Scientist: How does an antibody grip a surface that mixes charged side chains, small hydrophobic patches and exposed loop backbone? Each charge it buries needs a partner to repay the lost water. Our target is a DUF433 domain-containing protein from Halobacteria, and the binder is an antibody Fv, numbered sequentially along each chain.

Target: MSSTVQIVKTPDILHGKPRVEGTRVGVLQVGELVRQRQWSISEVADQLGLDDAQVRAATEYYDEHPELMDTLRAQKEARKRSVTQQSQAE

Starting design: VH: EVQLVESGGGLVQPGGSLRLSCAASGFLLDLQNIHWVRQAPGKGLEWVASIHLAEGYLYYADSVKGRFTISADTSKNTAYLQMNSLRAEDTAVYYCAREIPHKDSEDIALGYWGQGTLVTVSS VL: DIQMTQSPSSLSASVGDRVTITCRASQSIRNAPAWYQQKPGKAPKLLIYSTSRLQSGVPSRFSGSRSGTDFTLTISSLQPEDFATYYCQQTSNPPVTFGQGTKVEIK

Folding the sequences together gives this model.
Amino acid sequence: MSSTVQIVKTPDILHGKPRVEGTRVGVLQVGELVRQRQWSISEVADQLGLDDAQVRAATEYYDEHPELMDTLRAQKEARKRSVTQQSQAE
Amino acid sequence: EVQLVESGGGLVQPGGSLRLSCAASGFLLDLQNIHWVRQAPGKGLEWVASIHLAEGYLYYADSVKGRFTISADTSKNTAYLQMNSLRAEDTAVYYCAREIPHKDSEDIALGYWGQGTLVTVSS
Amino acid sequence: DIQMTQSPSSLSASVGDRVTITCRASQSIRNAPAWYQQKPGKAPKLLIYSTSRLQSGVPSRFSGSRSGTDFTLTISSLQPEDFATYYCQQTSNPPVTFGQGTKVEIK
């Protein structure tokens, strides 16, 4: 499909984290769905509003940068713990 | 089909609290960005708060910081806006909205809206 | 923060007229604006995003353009169902910013 799908970093989009060019979708999000939750490429594409080629490119980048992904994952989980101090739903 | 349904509005006295809900269907909330936008009677649109669940970011308008809390429960596919210390100027219809598919834009554009829930803050 | 100044605040026009609504950003912005239509008692509806791209289901009589910090929504031939209030919106960074709105009345 597209052979020109790029992974880019832009300081004011996703706080500079690697993302699929032309989108606000981070590589970490895509890679976690594909590798950790074992969703198919097409399921991820449908849910995130991406093309299959975009999902593949993000997953490849994820696989090629494991230390960066570990760092970003830890930062995300710390942020999400802050966010989820919501009042107890009944 | 993507749908958003707000609930929880009502009449409340100044200083009171309300919790608004935004029930989402047709998509997974934890993969999307949800925005609350309000509109006072006869006035324009005012952004209130946003939650970017996938990355764990929260954003608030200055007018509501410290008083409102945005949150979500992914097991219920529902976002919430907890509104405390309510003031008369918080009287508005509150909409929740979702962004257009991300492949289509690097910018925030709100393609899906609920029908709104009315909050009236009055003595 | 970046402010969006929308003009005119209201206008009246006849069916078939060409209508132009302008939104000016207070400074140069990277982000491309969106335009919304809102009819009385209804939620806003996205018309245009990324300056000039039409949302699915929006009639081709709607168009958008940019010149510097000026963004324009044009309705090429106004129809009775176009009676509404129109808002521009942009985000260069949070917060999200809307224009004040333009009310279009059909004679």

Colleague: Bear in mind that every structure and binding outcome here comes from a model, with nothing measured. Each design is compared with the incumbent, the best so far.

Scientist: Take heavy L31I/L53T/Y59H/E106Q. What do the original residues touch?

Colleague: Leu31 rests against target Leu33, Trp39 and Gln47, Leu53 grazes target Lys80, and Tyr59 hydrogen-bonds to target His15. Glu106 forms a salt bridge with target Arg19 and contacts the Gly22–Arg24 loop. The design is a poorer predicted binder. Thr53 gains a backbone bond to Lys80 and Gln106 still hydrogen-bonds to Arg19, but Ile31 leaves Leu33 and Trp39, and His59 loses His15. Those losses may outweigh the gain.

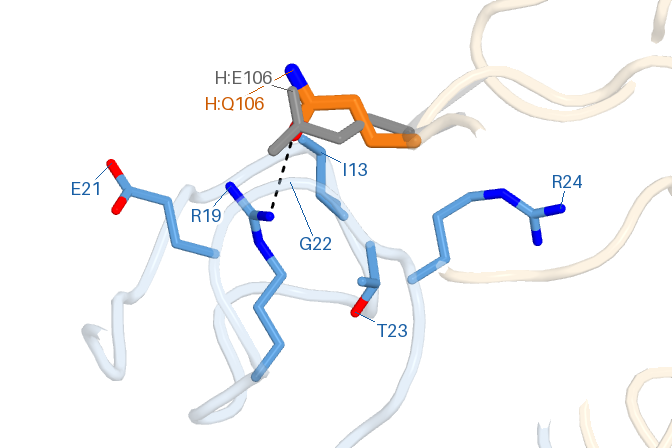
Heavy E106Q near target Arg19 and Gly22–Arg24, with the old side chain gray, the new one orange and target residues blue. In every panel, a dashed line is a polar contact in that particular model; the text counts only contacts that most of the models share.

Scientist: What about heavy L53N/L58P/D107V with light R30S?

Colleague: Heavy Leu58 lies against target Val83, while Leu53 and Asp107 are peripheral. Light Arg30 pairs with target Asp12 and touches Ile13. The modelled interface deteriorates. Neither Pro58 nor Ser30 holds a contact, and heavy Glu55 loses its salt bridge to target Arg79. Serine cannot replace arginine's reach or charge, and proline may distort CDR-H2.

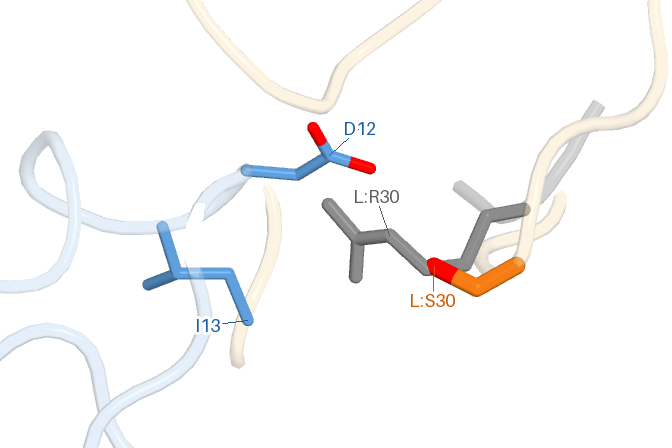
Light R30S beside target Asp12 and Ile13.

Scientist: Heavy L31V/Y59L/E99S changes Leu31 on the hydrophobic patch and Tyr59 at target His15. And Glu99?

Colleague: It forms a salt bridge with target Arg24. This design is less likely to bind, by the model. Val31 keeps target Leu33 but misses Trp39, while Leu59 and Ser99 fall out of contact. Shorter side chains seem to leave partners unsatisfied, though no single substitution can be blamed.

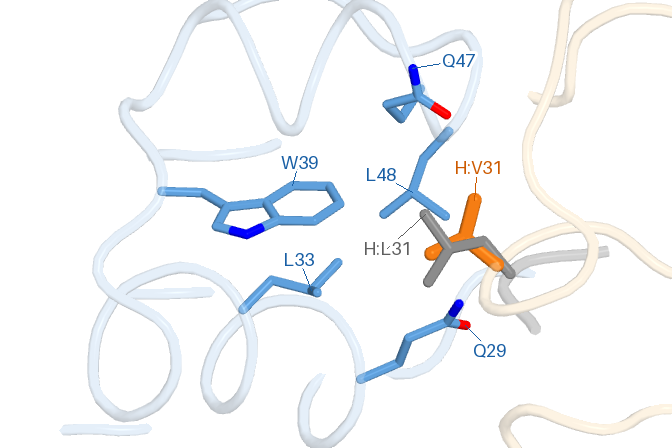
Heavy L31V among target Gln29, Leu33, Trp39, Gln47 and Leu48.

Scientist: How does heavy D30W/K103M/I108S with light N93Q fare?

Colleague: Heavy Lys103 lies along target Gly49 and Leu50, bonding backbone to backbone with Gly49. Heavy Asp30, heavy Ile108 and light Asn93 only brush target Arg37, Arg24 and Asp12, respectively. Predicted binding is about unchanged. Trp30 spreads over target Leu33, Arg37 and Trp39, and Ser108 meets Arg24, but Met103 loses the backbone bond and Gln93 makes no lasting contact. Gains and losses may cancel, and the incumbent stays.

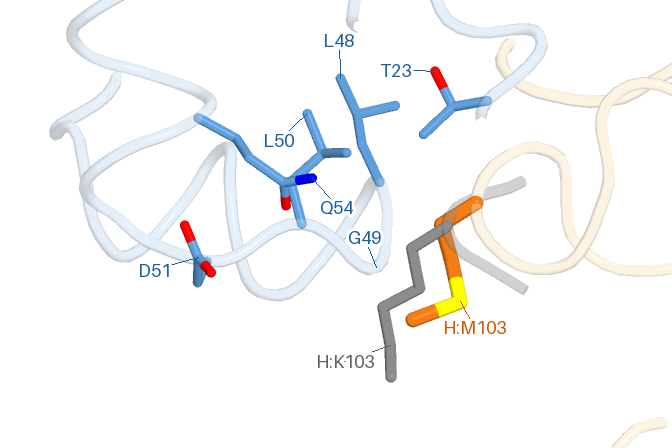
Heavy K103M near target Gly49, Leu50 and Asp51.

Scientist: And heavy S105N alone?

Colleague: Ser105 skims target Gly22, Thr23 and Arg24. The modelled interface improves, making this the incumbent. Asn105 forms a backbone-to-backbone hydrogen bond with Gly22, although heavy Glu106 slips off target Ile13. This substitution earns the credit, and since the bond uses the main chain, asparagine probably helps by changing how CDR-H3 sits.

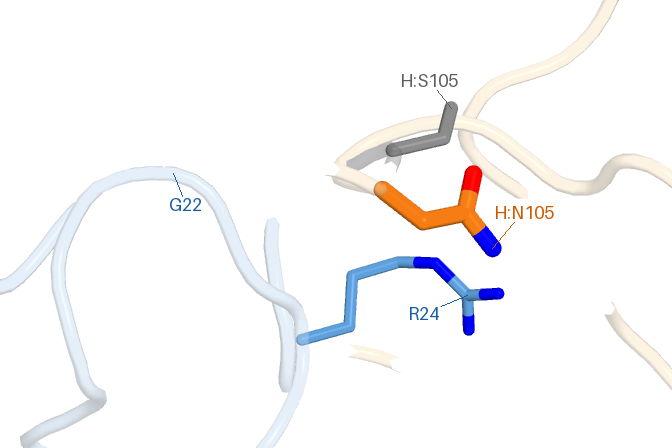
Heavy S105N beside target Gly22 and Arg24.

Scientist: On that background, consider heavy Y59W/K103F/I108L with light S92D.

Colleague: Tyr59 bonds to target His15. Lys103 now pairs with target Asp51, touches Leu50 and makes backbone bonds to Gly49 and Gln54. Heavy Ile108 and light Ser92 graze target Arg24. The result is a poorer predicted binder. Leu108 and Asp92 engage Arg24, but Trp59 scarcely reaches His15, Phe103 gives up the salt bridge, and heavy His102 loses a backbone bond to Gly49. The new rings may be poor replacements for those polar contacts.

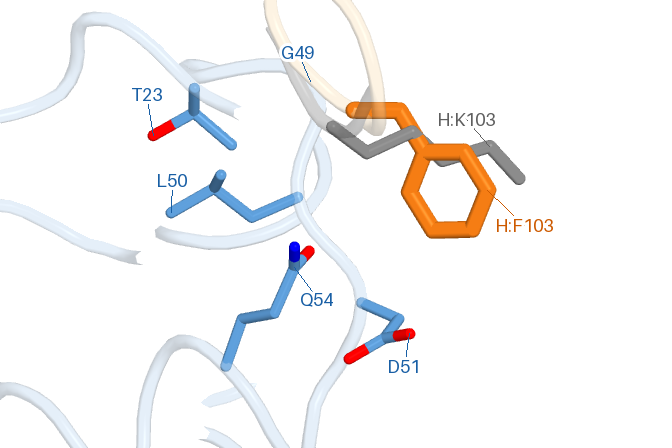
Heavy K103F near target Gly49, Leu50, Asp51 and Gln54.

Scientist: What happens with heavy H102G/E106T and light R30Y?

Colleague: His102 touches target Val25 and Leu48 and bonds to Gly49. Glu106 holds target Arg19 and the Gly22–Arg24 loop, and light Arg30 pairs with target Asp12. By the model, binding becomes less likely. Gly102 makes only glancing contact, Thr106 touches Gly22 and Thr23 without hydrogen bonds, and Tyr30 disengages. Glycine may loosen the loop, but the effects cannot be separated here.

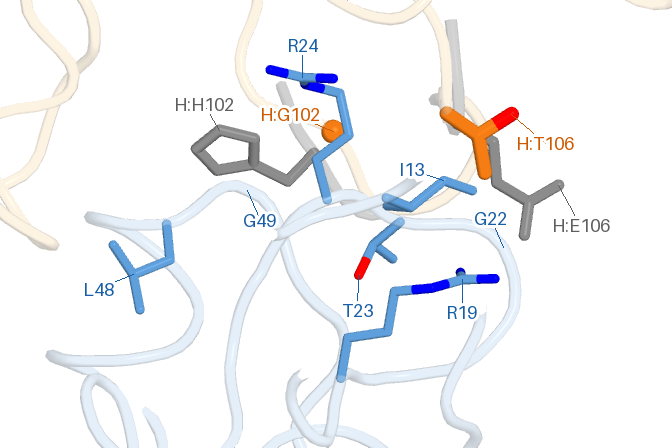
Heavy E106T/H102G near target Arg19, Gly22–Arg24, Leu48 and Gly49.

Scientist: Heavy L31W/L53F/E99Y brings in aromatic rings. What do they replace?

Colleague: Leu31 sits against target Leu33, Trp39 and Leu48, Leu53 brushes Lys80, and Glu99 pairs with Arg24. The modelled interface deteriorates. Phe53 and Tyr99 lie against those basic residues, but the salt bridge is gone, and Trp31 trades Trp39 and Leu48 for target Arg37. Heavy Gln32 and His102 also lose hydrogen bonds, suggesting that the bulk displaces neighbours.

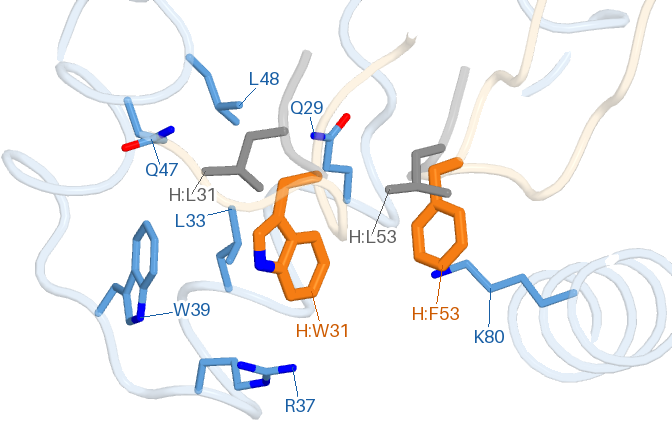
Heavy L31W/L53F with target Leu33, Arg37, Trp39, Leu48 and Lys80.

Scientist: And heavy K103P/N105D/D107N, all within CDR-H3?

Colleague: Lys103 engages target Gly49, Leu50, Asp51 and Gln54, Asn105 bonds to Gly22, and Asp107 grazes Arg24. This is a far poorer predicted binder. Asn107 gains a backbone bond to Arg24, but Pro103 and Asp105 merely skim Gly22, and heavy His102 loses its bond to Gly49. Proline lacks an amide hydrogen and restricts the backbone, so it may pull the loop out of register.

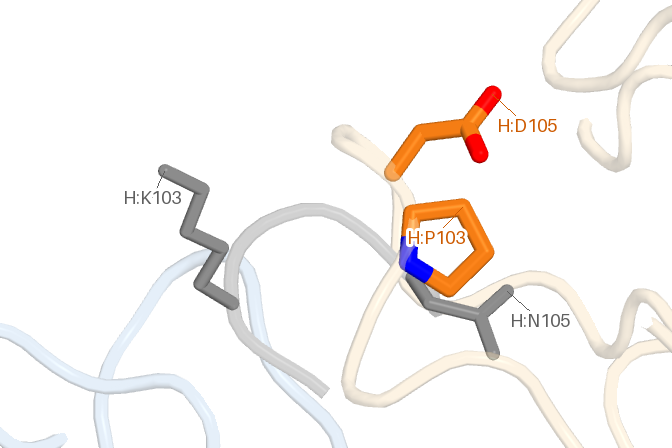
Heavy K103P/N105D, with the old binder laid onto the new pose and no target residue close enough to draw.

Scientist: What of heavy P101L/N105T/E106T?

Colleague: Pro101 touches target Gly49, Asn105 bonds to Gly22, and Glu106 holds Arg19 and the Gly22–Arg24 loop. The design is more likely to bind, by the model, and becomes the incumbent. Leu101 and Thr105 preserve their predecessors' contacts. Thr106 gives up Arg19 but touches target Ile13, Gly22 and Thr23 and keeps the backbone bond to Arg24, while heavy Ile108 settles against Arg24. A closer loop fit may compensate for the salt bridge. E106T also appeared in a losing design, so its companions seem to matter.

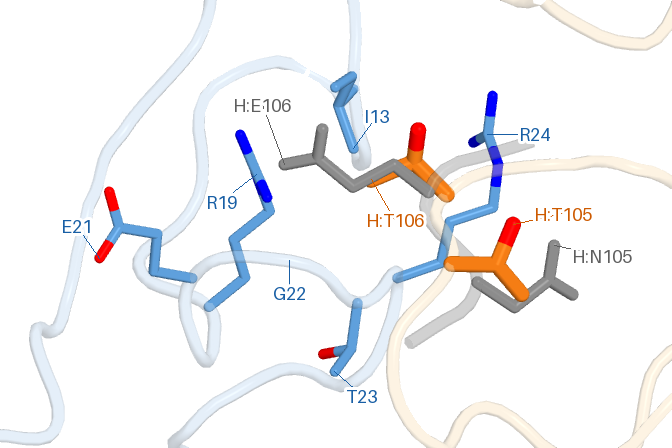
Heavy E106T/N105T near target Ile13, Arg19 and Gly22–Arg24.

Scientist: Now heavy K103N by itself?

Colleague: In this incumbent, Lys103 makes backbone bonds to target Gly49 and Gln54. The design is about as likely to bind, by the model, so lysine stays. Asn103 keeps the Gln54 bond, loses Gly49 and touches target Leu50. The positive charge appears dispensable in this setting.

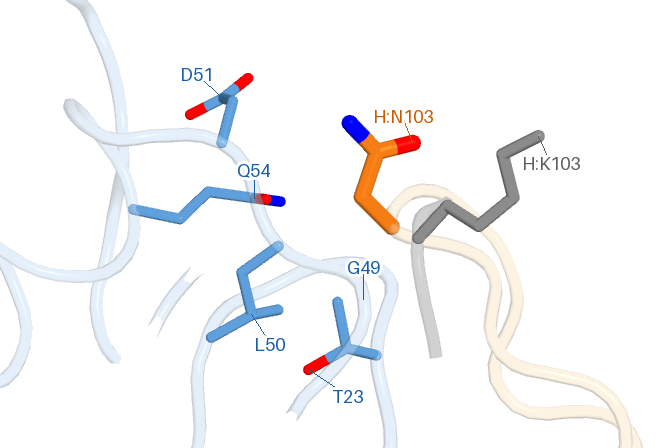
Heavy K103N near target Gly49, Leu50, Asp51 and Gln54.

Scientist: How about heavy A54E/L101Y/H102F/T106E?

Colleague: Ala54 touches target Gln29, Leu101 touches Gly49, His102 touches Val25, and Thr106 lies along the Gly22–Arg24 loop. It is a poorer predicted binder. Glu54 gains a salt bridge to target Lys76, Glu106 recovers Arg19, and Tyr101 keeps Gly49. However, Phe102 leaves Val25, and heavy Lys103 loses its bond to target Gln54. The contacts do not fully explain the decline, but added salt bridges evidently guarantee nothing.

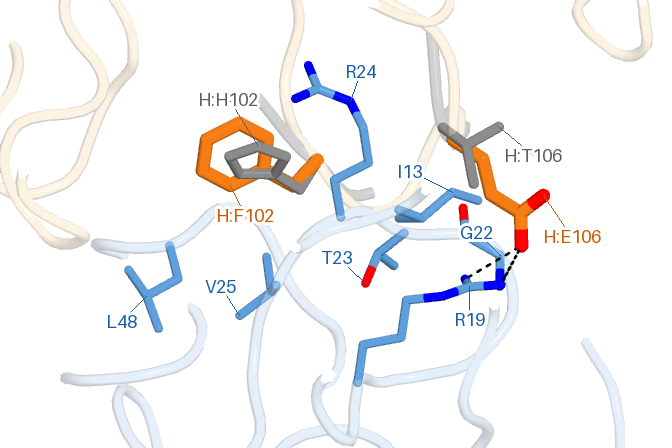
Heavy T106E/H102F near target Arg19, Gly22–Val25 and Leu48.

Scientist: Take heavy G56P/L58G/Y59W with light N93R.

Colleague: Gly56 skims target Arg79, Lys80 and Val83, Leu58 rests on Val83, and Tyr59 bonds to His15. Light Asn93 hydrogen-bonds to target Asp12. The modelled interface deteriorates. Pro56 engages Arg79 and Lys80, but Gly58 and Arg93 lose contact, Trp59 touches His15 without bonding, and heavy Tyr57 loses its bond to target Lys17. Moving glycine and proline around may reshape CDR-H2 unfavorably.

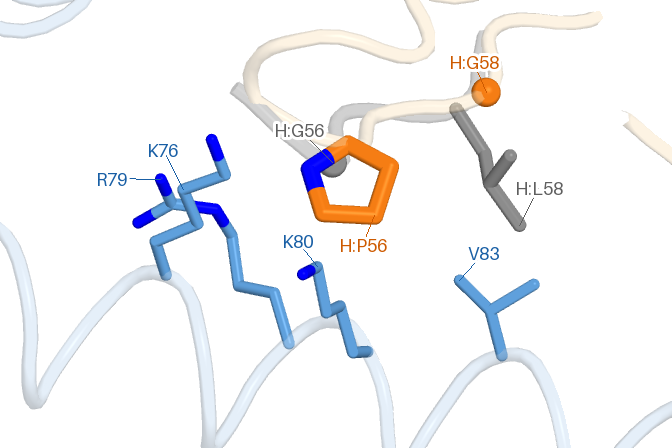
Heavy G56P/L58G beside target Lys76, Arg79, Lys80 and Val83.

Scientist: And heavy L31K/Q32S/Y59H with light T91D?

Colleague: Leu31 occupies the hydrophobic patch and makes a backbone bond to target Gln29. Gln32 bonds to the backbone of target Gln47, Tyr59 bonds to His15, and light Thr91 has no regular partner. This design is much less likely to bind, by the model. It cannot be placed reliably on the target, so new contacts are unknown. Putting lysine's charge against a hydrophobic patch is one plausible cause.

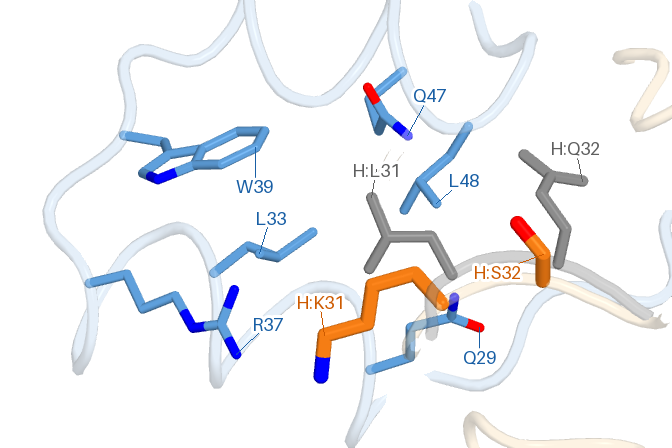
Heavy L31K/Q32S with target Leu33, Trp39, Gln47 and Leu48.

Scientist: What about heavy L28F/D30E/Q32H/L58T?

Colleague: Leu28 touches target Trp39, Asp30 grazes Arg37, Gln32 bonds to Gln47, and Leu58 rests on Val83. This is a better predicted binder and the new incumbent. Phe28 covers both Trp39 and Gln47, and Glu30 forms a salt bridge with Arg37. Thr58 keeps Val83, which also gains a backbone bond to heavy framework Ala72. A broader ring and a longer acid plausibly offset the bond that His32 loses, though neither is tested alone.

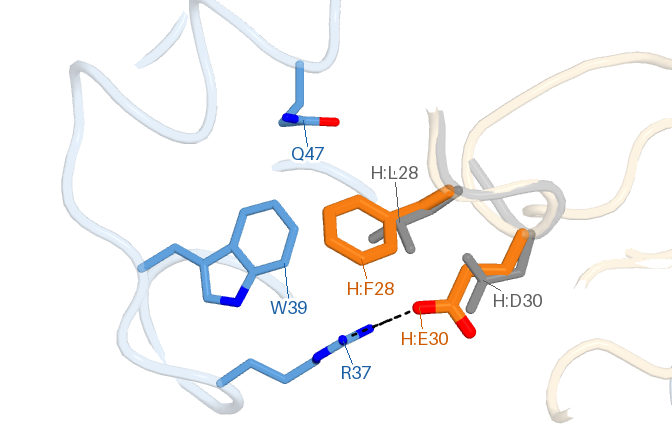
Heavy L28F/D30E beside target Arg37, Trp39 and Gln47.

Scientist: Which design comes out best overall?

Colleague: That one, a far better predicted binder than the start, with a confidently modelled interface. It carries heavy L28F/D30E/Q32H/L58T/P101L/S105T/E106T and an unchanged light chain.

Final design: VH: EVQLVESGGGLVQPGGSLRLSCAASGFFLELHNIHWVRQAPGKGLEWVASIHLAEGYTYYADSVKGRFTISADTSKNTAYLQMNSLRAEDTAVYYCAREILHKDTTDIALGYWGQGTLVTVSS VL: DIQMTQSPSSLSASVGDRVTITCRASQSIRNAPAWYQQKPGKAPKLLIYSTSRLQSGVPSRFSGSRSGTDFTLTISSLQPEDFATYYCQQTSNPPVTFGQGTKVEIK

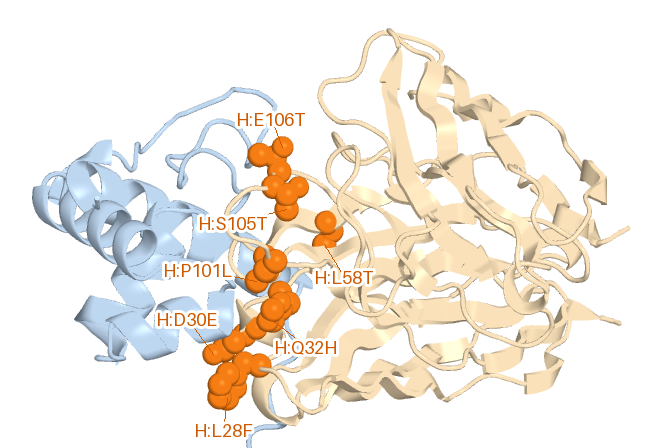
The whole final complex, with the target pale blue, the binder pale orange and side chains that differ from the start as orange spheres.

Scientist: So what does this target want from a binder?

Colleague: In CDR-H1, the predictions favor leucine at heavy 31 against target Leu33, Trp39 and Leu48, flanked by an aromatic ring at 28 and glutamate at 30 for target Arg37. In CDR-H2, they favor Glu55 for target Arg79, Tyr57 and Tyr59 for target Lys17 and His15, and threonine or leucine at 58 against target Val83. CDR-H3 should meet the target's backbone at Gly22 and Gly49, with Leu101, small polar residues at 105 and 106, and some latitude at 103. Light Arg30 and Asn93 suit target Asp12.

Every design that replaces heavy Leu31, Tyr59, Glu99 or His102, or light Arg30, is a poorer predicted binder, although always with other substitutions present. The predictions favor keeping those residues, avoiding proline at heavy 58 and 103, and not adding charge or bulk at the expense of loop fit.